# Side-chain chemistry of a minibinder for a sigma-70 region 2 domain

This site asks a binder to cover exposed nonpolar side chains while accommodating the positive charges and hydroxyl groups beside them. Burying hydrocarbon is generally favorable, but stripping water from a polar group is costly unless it finds a partner. The target is an RNA polymerase sigma-70 region 2 domain-containing protein from Telmatocola sphagniphila, and the binder is a helical protein of 94 residues. All structures and binding outcomes here are computed predictions, not experimental measurements.

Target sequence: MLIPMTVPVSIPVLSLEARQQAFVTILPLLETKARFALRDLASPHDREDAVAEVVALAWEHFRQSRPLPASRFIQQIPLFIATVRQRLSSCPV

Starting binder: SEIEQELDEIFDDVVEAVMEYREAKAAGESTAAARKKLRSLNKRLSKLIKRARADYEAAKAAGGKVSAAEVQRKKQVLNEAQHLQRLLQRHYLQ

Structure prediction before any mutation:
Amino acid sequence: MLIPMTVPVSIPVLSLEARQQAFVTILPLLETKARFALRDLASPHDREDAVAEVVALAWEHFRQSRPLPASRFIQQIPLFIATVRQRLSSCPV
Amino acid sequence: SEIEQELDEIFDDVVEAVMEYREAKAAGESTAAARKKLRSLNKRLSKLIKRARADYEAAKAAGGKVSAAEVQRKKQVLNEAQHLQRLLQRHYLQ
Repeated sequence: MLIPMTVPVSIPVLSLEARQQAFVTILPLLETKARFALRDLASPHDREDAVAEVVALAWEHFRQSRPLPASRFIQQIPLFIATVRQRLSSCPV
Repeated sequence: SEIEQELDEIFDDVVEAVMEYREAKAAGESTAAARKKLRSLNKRLSKLIKRARADYEAAKAAGGKVSAAEVQRKKQVLNEAQHLQRLLQRHYLQ
């Protein structure tokens, strides 16, 4: 009986400099999408804080030596936004 | 709305094409495929902006039949699409 083995290599390891450059390249797009998605927040201060939190979550992925492929990363952006919304709605009980 | 859904799709495709461009450039490979995608997305975005503007103007012309909040939402969608196109043209089409 043969057990199939696959070598799981999807993305090469990137230097920190390359990861920083990749993030900087998409940062204006990410901020624009986040700001638009969070346009319903009444306080401009809260909205800018929320956008900064989305950016921080996205940067966590780009810091990894093997970040997600583009198609997988795009799927994470709505999850980052949802996470930040949940944090904002989790007021003290 | 169909316009908001298409804007989200164009946005995601722009991010993907920009990342593809960066990866090819860092690898010393041709960026022609990524640039072609970006030009195609720019054309698609131009068509969407025309639709979004028409949608906003119709809502404005409807008077009280369309709420002020909905008119403002349509204006925000138009402004967002225009902002994305300016980013695309200024920073990603060379």

The binder meets a mostly helical surface through its helices 1 and 3. Each candidate carries substitutions in the binder and is compared with the parent sequence, meaning the best design up to that point.

## The face of helix 1 and the Thr32 contact

The first candidate combines valine 14 to lysine with glutamate 16 to tyrosine, and ranks worse. In helix 1 of the parent, Val14 rests on the target's Leu29, and Glu16 on its Ala70 and Ile74. The model cannot place this candidate reliably, and either the new charge or the bulky ring could be responsible.

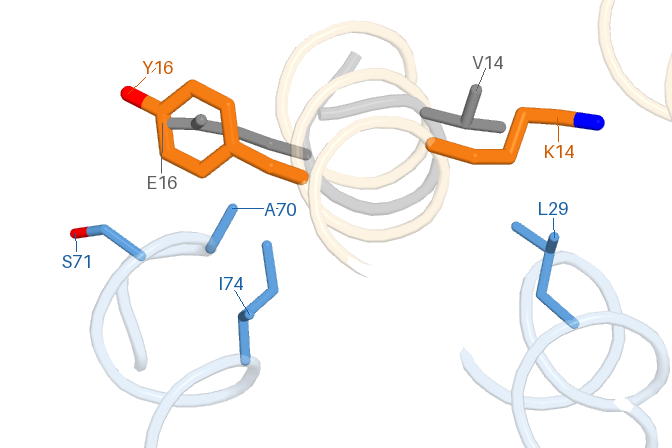
Valine 14 to lysine and glutamate 16 to tyrosine near target Leu29, Ala70 and Ile74, with old side chains gray, new ones orange and target residues blue. Each close-up shows one of several predicted models, with close polar atoms joined by dashes; only those that persist from model to model count as bonds in the text.

Glycine 63 to alanine with histidine 83 to aspartate is predicted to impair binding. Gly63 lies in a loop without lasting target contact, whereas His83, in helix 3, lies against the target's Thr32 and hydrogen-bonds to it. No dependable complex emerges. The shorter aspartate may fail to reach Thr32, although the loop substitution could also contribute.

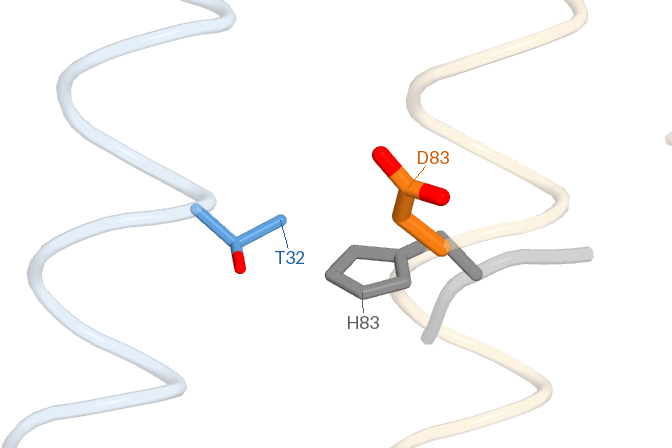
Histidine 83 to aspartate beside target Thr32.

Pairing glutamate 16 to tyrosine with methionine 19 to isoleucine gives a predicted loss. Met19 of helix 1 normally fits against the target's Phe62, Ala70 and Phe73, which a shorter, branched isoleucine may do less well. The binding geometry is uncertain, and the two effects cannot be separated.

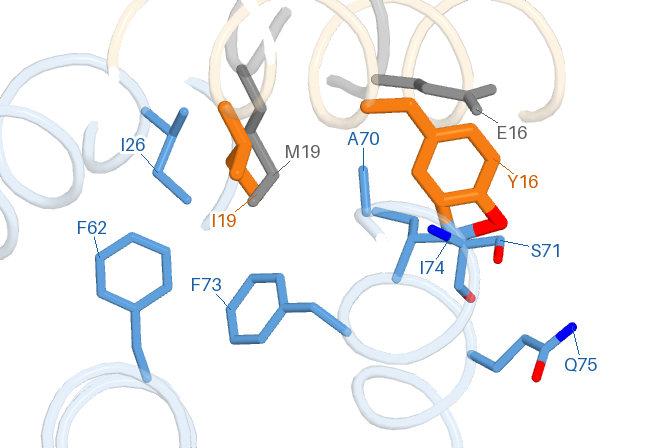
Methionine 19 to isoleucine and glutamate 16 to tyrosine near target Phe62, Ala70, Phe73 and Ile74.

With aspartate 8 to tyrosine, the candidate ranks far worse. Asp8 in helix 1 forms a salt bridge with the target's Lys33, and the substituted binder has no well-defined placement. Replacing a small anion with a large neutral ring probably removes an important anchor.

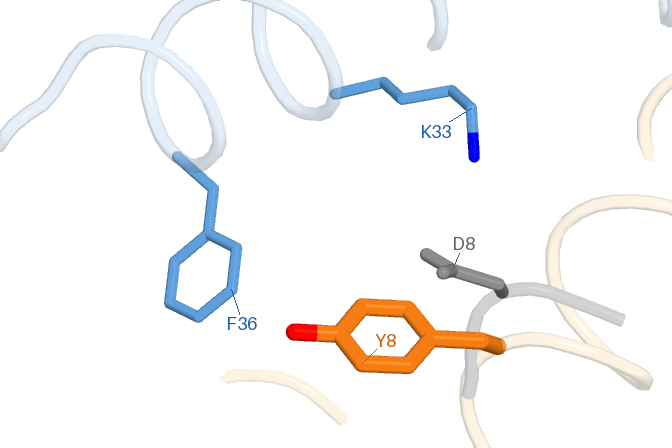
Aspartate 8 to tyrosine near target Lys33 and Phe36.

Glutamate 16 to asparagine, on its own, makes the design less likely to bind, by the model. Its position on the target is unresolved. Asparagine is shorter and offers less hydrocarbon, so it may cover the target's Ala70 and Ile74 less well than glutamate does.

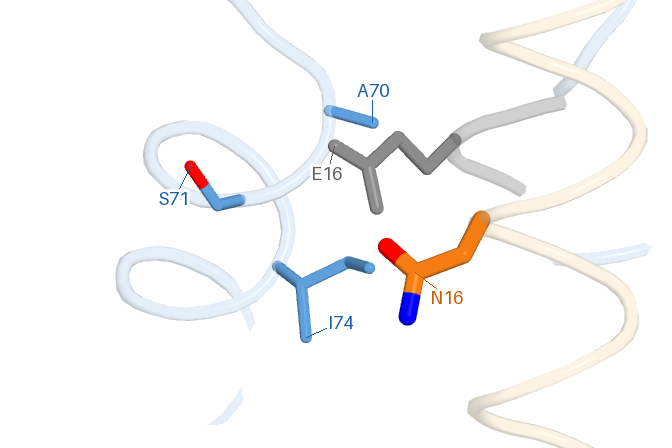
Glutamate 16 to asparagine near target Ala70, Ser71 and Ile74.

Valine 18 to methionine is expected to yield a weaker binder. This helix 1 valine contacts the target's Leu29, and the model finds no reliable arrangement with methionine. Both are hydrophobic, which suggests that size or shape matters here.

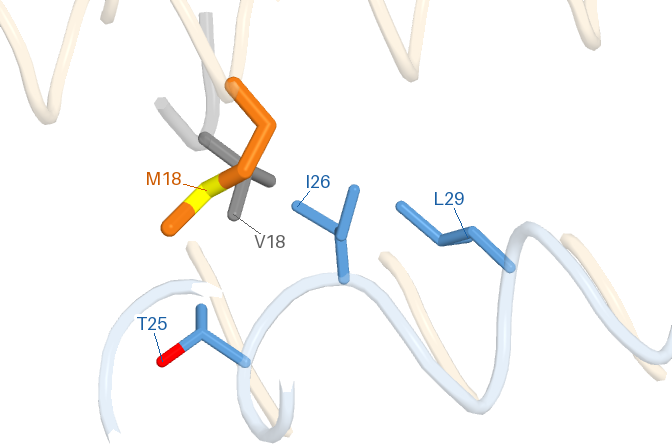
Valine 18 to methionine near target Thr25, Ile26 and Leu29.

## Helix 3 along Thr32 and Phe36

Leucine 84 to isoleucine ranks worse. In helix 3, Leu84 only grazes the target's Leu29, while Ile84 settles against its Thr32. The binder's Glu80 also gains contact with Thr32, and its Glu4 with the target's Phe36, but its Tyr92 leaves Leu29. The branched side chain may shift the binder at the expense of covering that leucine.

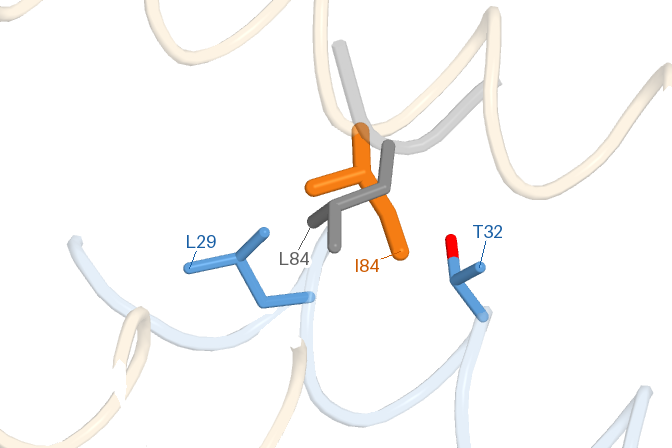
Leucine 84 to isoleucine near target Leu29 and Thr32.

A candidate with valine 18 to leucine and glutamate 80 to phenylalanine shows a predicted loss. The parent uses Val18 against the target's Leu29 and Glu80 against its Phe36. An aromatic pair is chemically plausible, but no trustworthy complex is obtained, and either enlarged side chain could cause crowding.

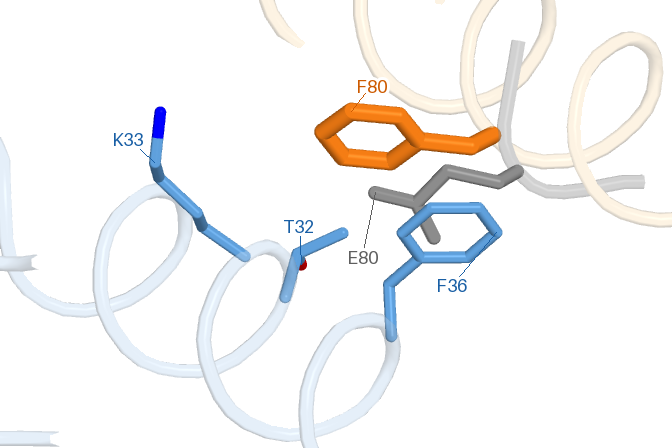
Glutamate 80 to phenylalanine near target Thr32, Lys33 and Phe36.

Glutamine 76 to valine leaves the ranking essentially unchanged. Gln76, in helix 3, only brushes the target's Arg39, and valine makes no persistent contact, so the position appears peripheral. The starting design remains the parent sequence.

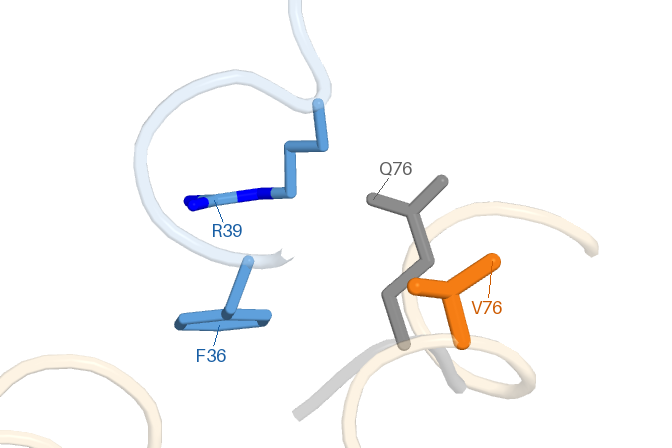
Glutamine 76 to valine near target Phe36 and Arg39.

## The edge near Thr25 and Pro28

Arginine 22 to glutamine with histidine 91 to asparagine is predicted to improve binding. The helix 1 arginine skims the target's Ala18, Gln21, Ala22 and Thr25, whereas glutamine sits firmly against Thr25. In helix 3, Asn91 lightly touches the target's Pro28, where His91 has no sustained contact. Smaller neutral amides may fit this edge better, though neither can be credited alone. Both enter the parent sequence.

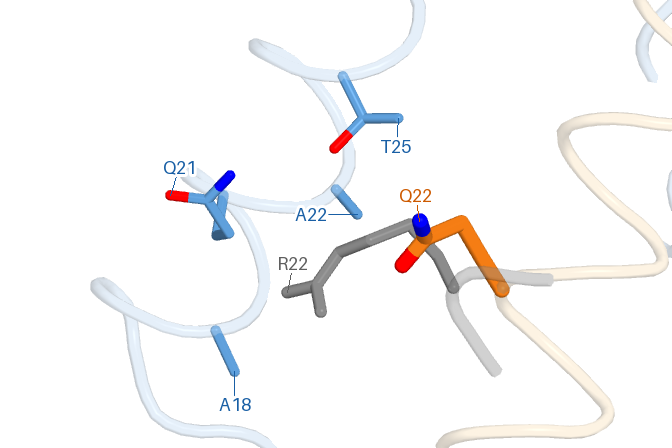
Arginine 22 to glutamine near target Ala18, Gln21, Ala22 and Thr25.

## The surface around Lys33, Leu29 and Ile74

Phenylalanine 11 to serine ranks better. In helix 1 of the parent, the ring lies across the target's Leu29, Thr32 and Lys33. Serine keeps contact with Lys33 and adds a hydrogen bond to it, while the binder's Met19 gains contact with the target's Ile26. A polar partner seems to suit the lysine, and removing the ring may let the helix seat differently. Ser11 is carried forward.

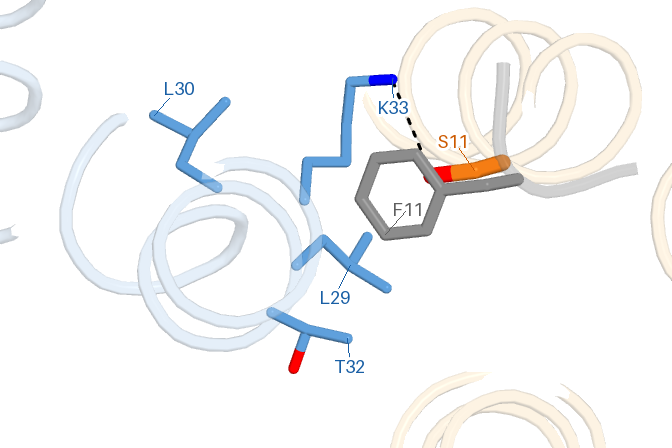
Phenylalanine 11 to serine near target Leu29, Thr32 and Lys33.

Glutamate 80 to glycine with leucine 84 to tyrosine brings no appreciable predicted change. Tyr84 covers the target's Leu29 and Thr32, and the binder's Leu87 also reaches Leu29. However, Gly80 scarcely meets the target's Phe36, the binder's His83 loses both its hydrogen bond and its packing with Thr32, and Ser11 loses its packing against the target's Lys33. These effects plausibly cancel, and the parent is retained.

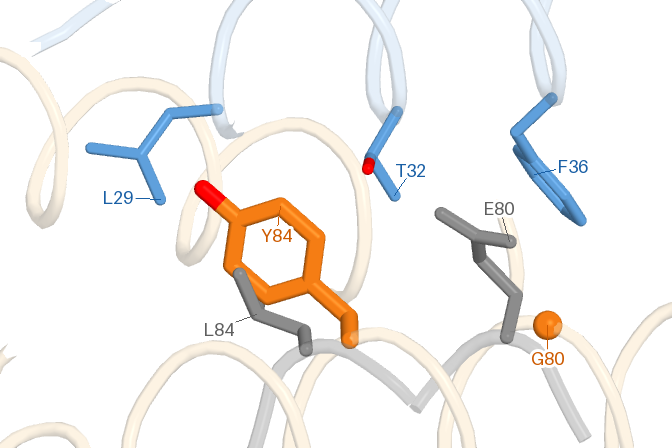
Leucine 84 to tyrosine and glutamate 80 to glycine near target Leu29, Thr32 and Phe36.

Serine 11 to threonine with glutamate 16 to asparagine produces a large predicted loss. Thr11 makes only glancing contact with the target's Leu29 and Lys33, without the hydrogen bond, and Asn16 keeps the target's Ala70 but loses Ile74. Asparagine also ranks worse on its own in the starting design, so threonine's share is unknown.

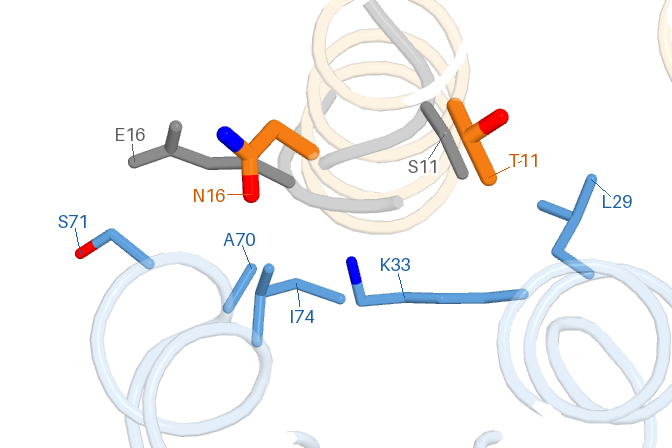
Serine 11 to threonine and glutamate 16 to asparagine near target Leu29, Lys33, Ala70 and Ile74.

A candidate carrying serine 11 to glutamate and glutamate 23 to proline ranks about level with the parent, which stays in place. Glu11 forms a salt bridge with the target's Lys33 instead of serine's hydrogen bond. Pro23 gives up faint contacts with the target's Leu68 and Ala70, and the binder's Met19 loses the target's Ile26. Proline tends to disrupt helices, so in helix 1 it could mask a benefit from the salt bridge.

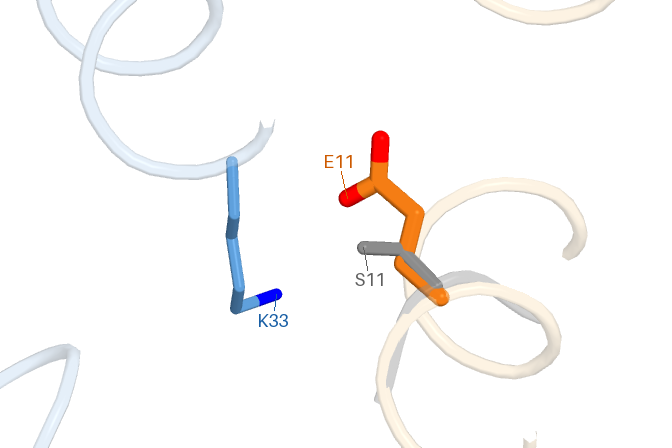
Serine 11 to glutamate beside target Lys33.

Glutamate 16 to methionine is expected to give a stronger binder. Methionine keeps the contacts with the target's Ala70 and Ile74 and adds Ser71. It probably suits this largely nonpolar patch by offering glutamate's reach without its charge. Met16 joins the parent sequence.

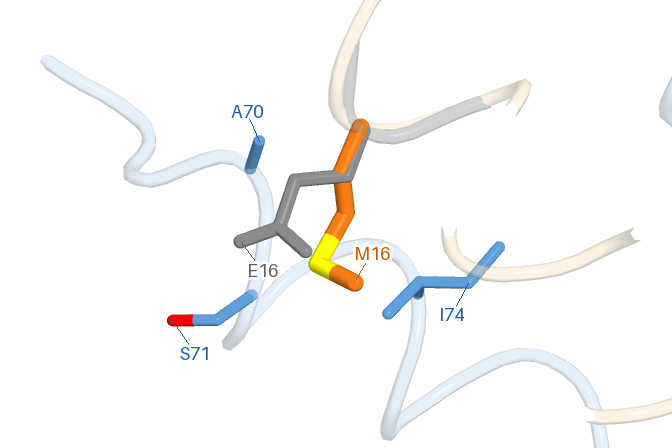
Glutamate 16 to methionine near target Ala70, Ser71 and Ile74.

Valine 14 to lysine, now tested alone, ranks far worse and is not kept. Val14 rests against the target's Leu29, but with lysine the model cannot settle on a complex. A long, charged side chain probably makes a poor cover for that leucine.

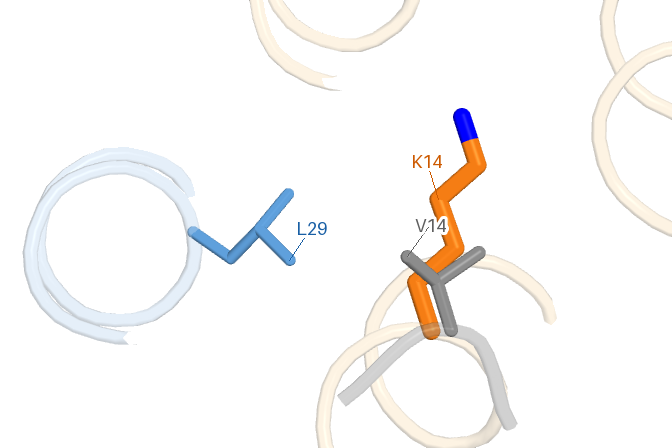
Valine 14 to lysine beside target Leu29.

## The interface as a whole

The best design carries phenylalanine 11 to serine, glutamate 16 to methionine, arginine 22 to glutamine and histidine 91 to asparagine. It ranks far better than the starting binder, and its interface is predicted with confidence.

Final binder: SEIEQELDEISDDVVMAVMEYQEAKAAGESTAAARKKLRSLNKRLSKLIKRARADYEAAKAAGGKVSAAEVQRKKQVLNEAQHLQRLLQRNYLQ

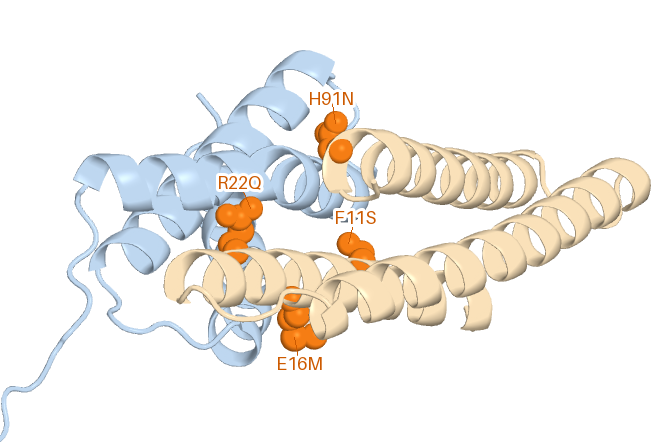
The final complex, with the target pale blue, the binder pale orange and side chains that differ from the start as orange spheres.

The predictions favor a hydrophobic core on binder helix 1, with compact valines at 14, 15 and 18 against the target's Leu29, and flexible methionines at 16 and 19 over the patch formed by its Ile26, Ala70, Phe73 and Ile74. Beside this core, they favor acidic and polar partners for the target's cations: the binder's Asp8, Asp12 and Ser11 for Lys33, and its Glu4 for Arg39.

The favored design also uses Leu7 and Glu80 against the target's Phe36, and Leu87 against its Pro28. The binder's His83 hydrogen-bonds to the target's Thr32, and its Tyr92 to the backbone of Thr25, while the amides at binder positions 22 and 91 are supported only as a pair.

In the binder, the predictions argue most strongly against lysine at 14 and tyrosine in place of Asp8. They also disfavor asparagine at 16, methionine at 18 and isoleucine at 84, and prefer a small hydrogen-bonding side chain to phenylalanine at 11.